# Reading a minibinder's interface with a DUF4145 protein

The surface this binder covers combines a helical face, which displays a tryptophan and an arginine, with neighbouring loops that offer hydrophobic side chains and exposed backbone. It belongs to a DUF4145 domain-containing protein from Nocardiaceae, and the binder is a 67-residue design with three helices. All structures and binding effects described here come from computation, not from experiment.

Target sequence: MASALGGFSRARAAARPEAKRRIEKQSSETWMKNQVRRLAERFLSASFPALPCPICSDGTLSVDKDAIKEHACRAWKEDNDYPHVEPWGIFSGYLMCNNTSCGDVVAVSGYFHVDDVYGGPYDAPTSGTYYLVRTLFPPVEVVEVPDDAPSSVRETLTRAAAVCWQDPSAGVTLLRQAIERLMDAHGIPDTRPNGRRGYRSLHDRLEDFEASHSDAAELLEAAKWVGNEGAHPGELKASDFIDSAELVEVALGLLYAKDTTAVRARAQRIKDAKGLVP

Starting binder: SELEERIKDANQGAPDVIQHAEPETAAEIQALMDEVYEILKGPMTRENRERLKSLLSQAEAIIEANQ

This is the structural model for those sequences.
Amino acid sequence: MASALGGFSRARAAARPEAKRRIEKQSSETWMKNQVRRLAERFLSASFPALPCPICSDGTLSVDKDAIKEHACRAWKEDNDYPHVEPWGIFSGYLMCNNTSCGDVVAVSGYFHVDDVYGGPYDAPTSGTYYLVRTLFPPVEVVEVPDDAPSSVRETLTRAAAVCWQDPSAGVTLLRQAIERLMDAHGIPDTRPNGRRGYRSLHDRLEDFEASHSDAAELLEAAKWVGNEGAHPGELKASDFIDSAELVEVALGLLYAKDTTAVRARAQRIKDAKGLVP
Amino acid sequence: SELEERIKDANQGAPDVIQHAEPETAAEIQALMDEVYEILKGPMTRENRERLKSLLSQAEAIIEANQ
């Protein structure tokens, strides 16, 4: 029963304003990352993920109630079983930033389909409309990049975010290229010395990098293996891209964030959850 | 439907509260909305529908109090 008395006896030292703001920012950023992860699978249209605005740093994108249109595909309209086949097709529209000093828009499109969410005579079937996002323009951020990170890495990661919803394999390829650009920035050669021909593998470059940045190198090596461990080539899912992207993000945080305390804790949770070992 | 509108309204109102409210309030509404999203992934049984309505009522109260 001792824990119940702790709340009454606590002489509160109010958290310093800077520490309180840091805690609030970290919580909101974690939730926002989970919202972006929801794009990897279908979601109910009424619960459209709240996405970070790619135009301003403070805004959240939300669906405009009247700006989403659904168009059933011709194949559905021509099905002789029309009365008994749930609609499917494409959707398109706009997401709007809620920051009044921004107010900008992001174009969105993808697939929709109607599906039964449950059945039974007393709970008569309730249908829901599901979306699967394929395009966002301009693209929303998937990998948070510290301010001090190299511009070549940031630019490559922006390209990965632009393509990953349509083509997760292409997204993962661009994540690997971002790791190559990161090795370039750290002076890890991509060629053999003394006129010997051939490019060094990313694995070899990461082994060299490990000598000075072992925790980041371990995460980047794991991110490189996504196609070998999580899915076969050609079967990569957007969730595989997101898993790889998270590893890259944490590695960038270890290398370039001003305060790495939270990043190191996150890195340890990822290692424990995924069974990563050097 | 009325439930779909409640889901949409809570989903659109929650981000501002998460960003600007006191840490305990922000954590509370995050947890409520995360559970909403989990229920929406599965079958909408009577039990899940009643749980969903309860979660939405709590989220709606927090959102209104923090506008």

Each candidate is made from, and compared with, the current lead, meaning the best design up to that point.

## The binder's second helix and the start of its third

Problem: Binder Leu40, in the second helix, rests against target Leu44. What does L40D do?

Solution: L40D is predicted to be severely damaging, and the starting design stays the lead. The variant cannot be placed on the target with confidence. A likely reason is that aspartate removes a hydrophobic contact and brings a charge that is costly to shield from water.

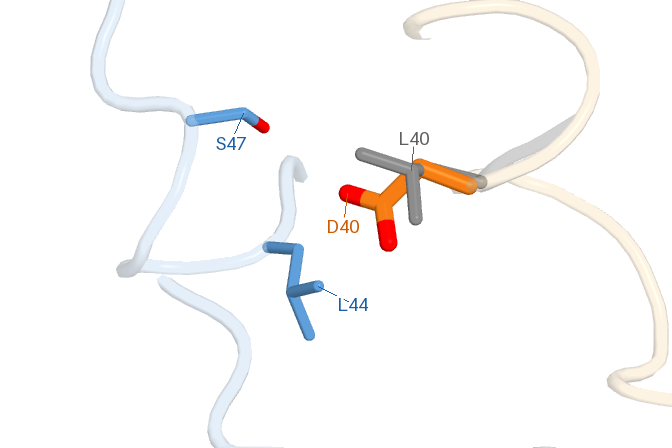
L40D, laid onto the earlier design's pose near target Leu44 and Ser47, with the old side chain gray, the new one orange and target residues blue. In every panel, a dashed line is a polar contact in that particular model; the text follows the consensus of the predictions, so the two can differ.

Problem: How does Q30I/R46P, which alters the second and third helices, compare?

Solution: The pair is predicted to be helpful and becomes the current lead. Binder Ile30 lies against target Trp31, as glutamine did, but offers the ring a wholly nonpolar surface. Pro46 keeps no lasting contact, giving up Arg46's packing with target Tyr122 and its salt bridge to Asp123. Those interactions appear dispensable, though neither swap can be credited alone.

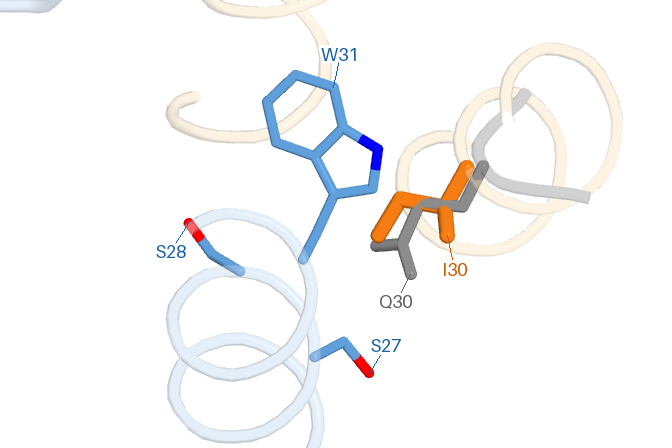
Q30I beside target Ser27, Ser28 and Trp31.

## The first helix and the target loop around Ser47

Problem: Binder Asn11 touches target Ser47 and hydrogen-bonds to the backbone of Phe48. What follows from N11M?

Solution: This candidate is predicted to bind much more weakly and is set aside. Met11 touches target Ser47 and Pro49, but the hydrogen bond is gone. Binder Glu4 and Lys8 gain contacts with target Ala46, while binder Pro15 leaves target Ala50. The exposed backbone probably needs a polar partner, which extra packing cannot replace.

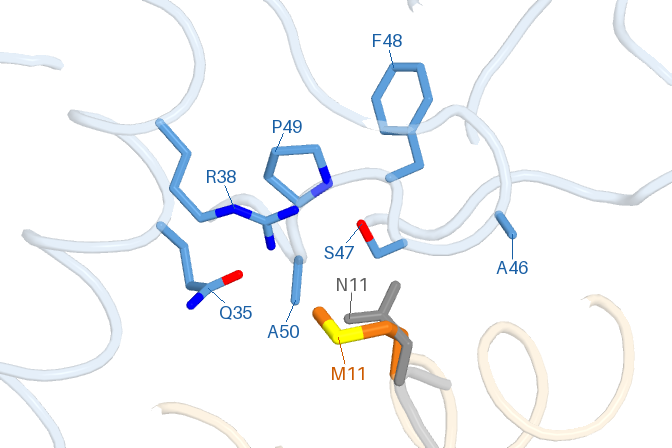
N11M with nearby target residues, including Ser47, Phe48 and Pro49.

Problem: Binder Lys8 only grazes target Ala46 and Lys65. How does K8Y fare?

Solution: K8Y is predicted to be advantageous and joins the current lead. Tyr8 settles against both residues and hydrogen-bonds to the backbone of target Val63. Its ring plausibly fills space that lysine left open, and removing a positive charge near target Lys65 may also help.

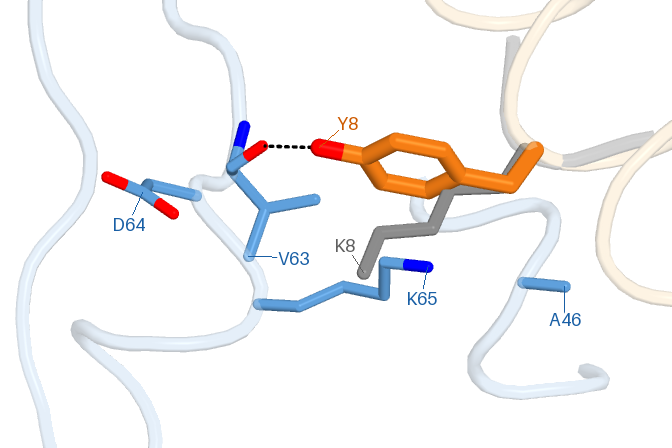
K8Y among target Ala46, Val63, Asp64 and Lys65.

## The target patches at Leu44 and Ala50

Problem: What happens with L40M, which keeps binder position 40 hydrophobic?

Solution: The swap is predicted to be very harmful, so Leu40 stays. Methionine still meets target Leu44, and the contacts do not explain the loss. Taken with the aspartate result, it suggests that leucine's branched shape matters as well as its hydrophobicity, whether for the interface or for the binder's own fold.

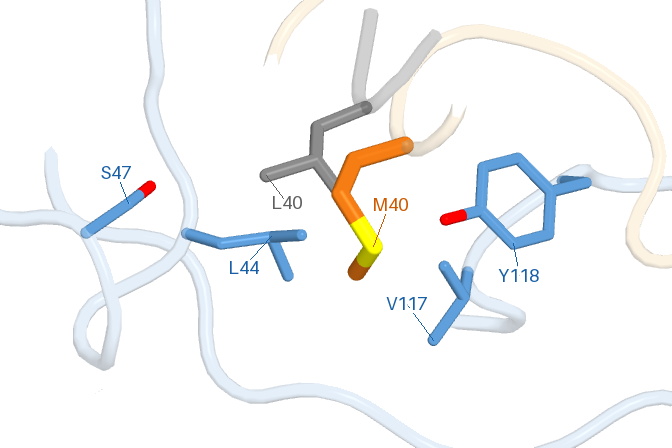
L40M near target Leu44, Ser47, Val117 and Tyr118.

Problem: Binder Pro15, in the first helix, sits against target Trp31 and Ala50. Binder Pro23, in the second, meets target Lys20, Ile23 and Glu24. What is the effect of P15E/P23L?

Solution: Together the swaps are predicted to be highly damaging, and the lead is unchanged. No reliable bound arrangement emerges. Glutamate may be ill suited to a nonpolar patch, and replacing prolines may alter the helices' geometry, but the effects cannot be separated.

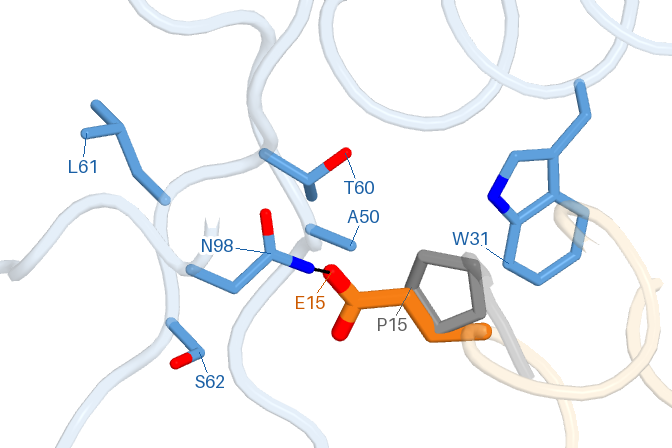
P15E with surrounding target residues, including Trp31, Ala50 and Thr60.

## The loop leading into the binder's third helix

Problem: Binder Pro43, a loop residue, just brushes target Tyr118. What does P43Q change?

Solution: P43Q is predicted to be harmless, with no gain, and is not kept. Gln43 has no persistent target partner. Binder Leu3, Ile7 and Met44 pick up contacts with target Tyr118, while binder Tyr37 loses target Gln35. These shifts seem to balance out, as might be expected from a swap at the rim.

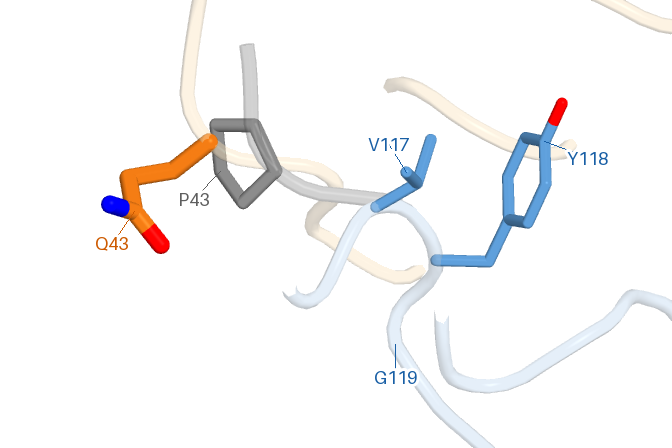
P43Q near target Val117, Tyr118 and Gly119.

Problem: And P46H, in the third helix?

Solution: Histidine is predicted to be tolerated, leaving binding about the same, so the lead retains Pro46. Neither side chain engages the target consistently, which probably explains the indifference.

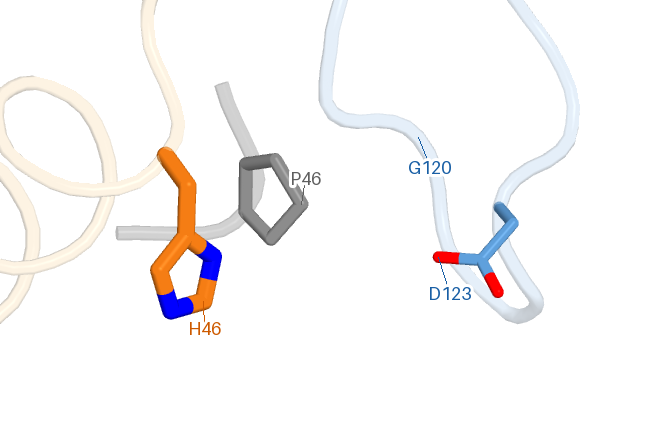
P46H with target Gly120 and Asp123.

## Around target Trp31 and Tyr118

Problem: Binder Ile30 contacts target Ser27 and Trp31. What comes of I30A?

Solution: The alanine candidate is predicted to bind more tightly and takes over as the current lead. Ala30 gives up Ser27 but still touches Trp31, and farther away binder Met44 gains contact with target Tyr118. One reading is that a small side chain lets the helix seat more comfortably against the tryptophan.

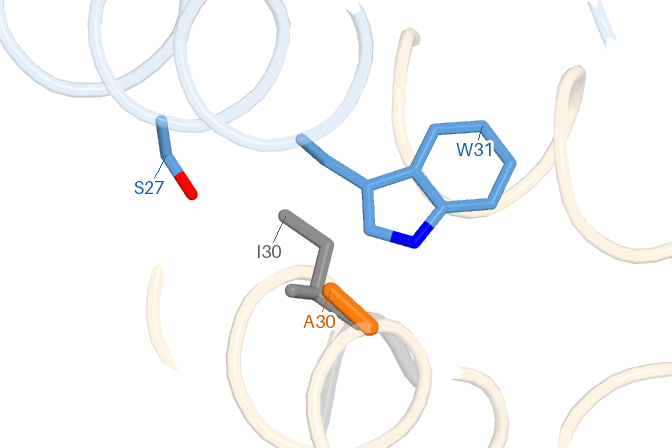
I30A next to target Ser27 and Trp31.

Problem: Binder Leu3, in the first helix, leans on target Tyr118, while Met44, in the loop, covers target Val117 and Tyr118. How does L3M/M44N perform?

Solution: The combination is predicted to be harmful and is dropped. Met3 scarcely reaches Tyr118. Asn44 keeps that contact but trades packing against Val117 for a hydrogen bond to its backbone. Reduced nonpolar coverage may be the cost, though either swap could be responsible.

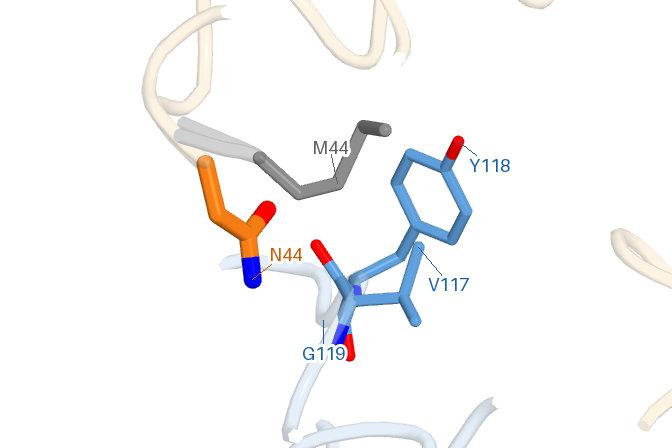
M44N beside target Val117, Tyr118 and Gly119.

Problem: Binder Tyr37, in the second helix, spans target Trp31, Gln35, Arg38 and Ser47. What does Y37D bring?

Solution: Y37D is predicted to bind more weakly, so tyrosine remains. Asp37 forms a salt bridge with Arg38 and a hydrogen bond with Gln35, but no longer reaches Trp31 or Ser47. The hydrogen bonds from binder Asn11 to target Phe48 and from binder Asp34 to target Trp31 also disappear, as does binder Leu40's contact with target Leu44. The broad ring apparently supports the surrounding interface in a way that a charge pair does not.

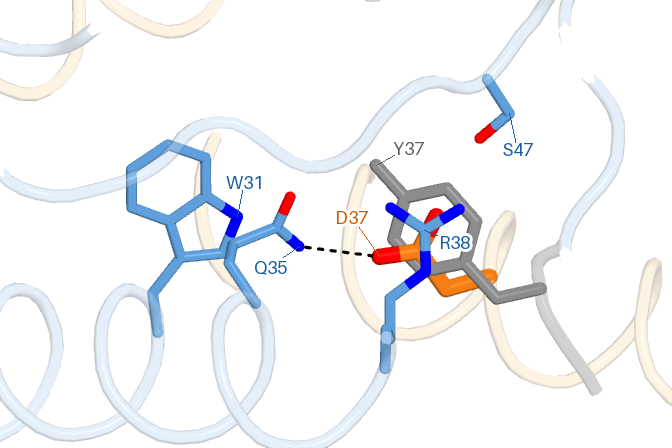
Y37D among target Trp31, Gln35, Arg38 and Ser47.

Problem: In the first helix, binder Gln12 hydrogen-bonds to the backbone of target Val63, and Ile18 touches target Ser28 and Trp31. What about Q12F/I18M?

Solution: This pair is predicted to be damaging and is not adopted. Phe12 lies against target Ser62 but cannot make the side-chain hydrogen bond, and Met18 keeps only Trp31. Either loss could account for the result.

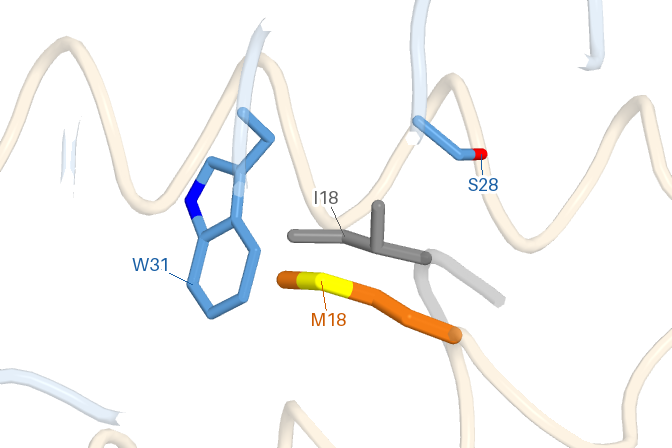
I18M near target Ser28 and Trp31.

Problem: How does L3I affect the binder's first helix, where it meets target Tyr118?

Solution: L3I is predicted to be harmless but no improvement, and Leu3 stays. Isoleucine does not hold on to Tyr118, which suggests that this peripheral contact contributes little.

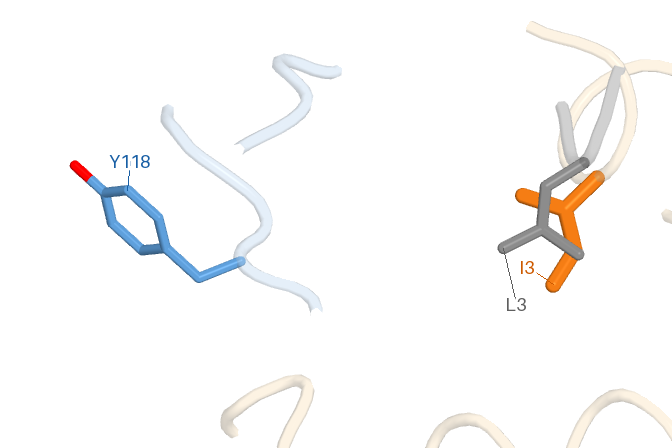
L3I with target Tyr118.

Problem: Binder Gln19, in the first helix, hydrogen-bonds to target Thr60 and the backbone of Asp58, while Ala30 faces target Trp31. What results from Q19D/A30W?

Solution: The candidate is predicted to bind far more weakly, and the lead stands. Asp19 loses both hydrogen bonds and only skims target Ser28 and Thr60. Trp30 contacts target Thr30 and Trp31, yet binder Ile18 leaves target Ser28 and binder Asp34 loses its hydrogen bond to Trp31. Crowding at position 30 and a short, negative side chain near target Asp58 are both plausible causes.

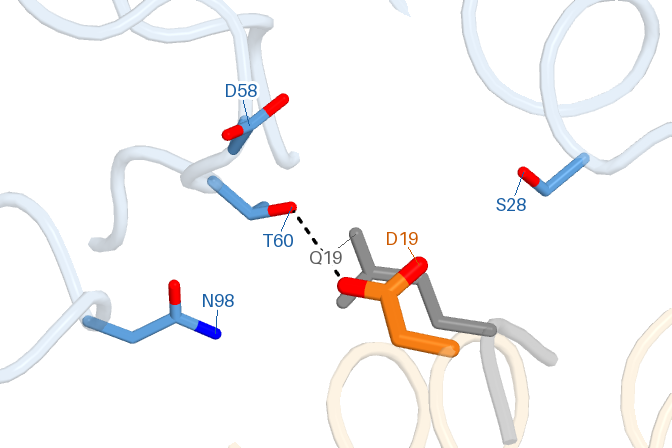
Q19D near target Ser28, Asp58, Thr60 and Asn98.

## What this target asks of a binder

The best design carries K8Y/Q30A/R46P and is predicted to bind much more tightly than the start, with a confidently modelled interface.

Final binder: SELEERIYDANQGAPDVIQHAEPETAAEIAALMDEVYEILKGPMTPENRERLKSLLSQAEAIIEANQ

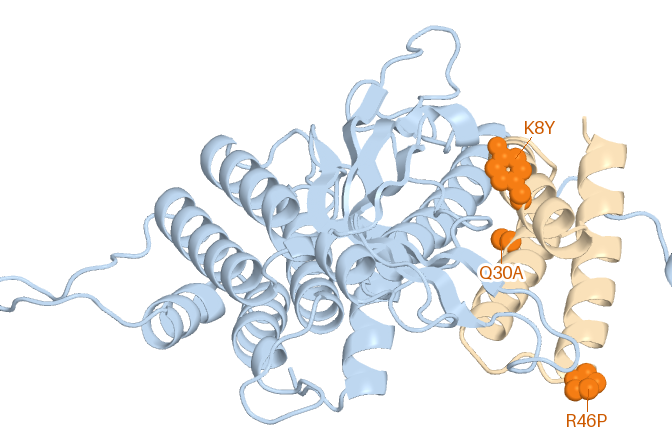
The final complex, with the target pale blue, the binder pale orange and side chains that differ from the start as orange spheres.

The predictions favor leucine specifically at binder position 40, against target Leu44, and a broad aromatic at 37, across target Trp31 and Arg38. They also favor tyrosine at 8, against target Ala46 and Lys65, although its hydrogen bond to Val63 is not evident in the final model. Position 30 does best with a small residue facing target Trp31, and position 11 with a polar side chain that reaches the backbone of target Phe48.

Evidence from paired swaps is less certain, but it supports keeping the binder's hydrogen-bonding Gln12 and Gln19 and its nonpolar Pro15, Ile18, Pro23 and Met44. Binder positions 3, 43 and 46 look more permissive. The predictions argue against aspartate at 37 or 40, against giving up hydrogen bonds to the target's backbone for hydrophobic bulk, and, more tentatively, against a large residue at 30.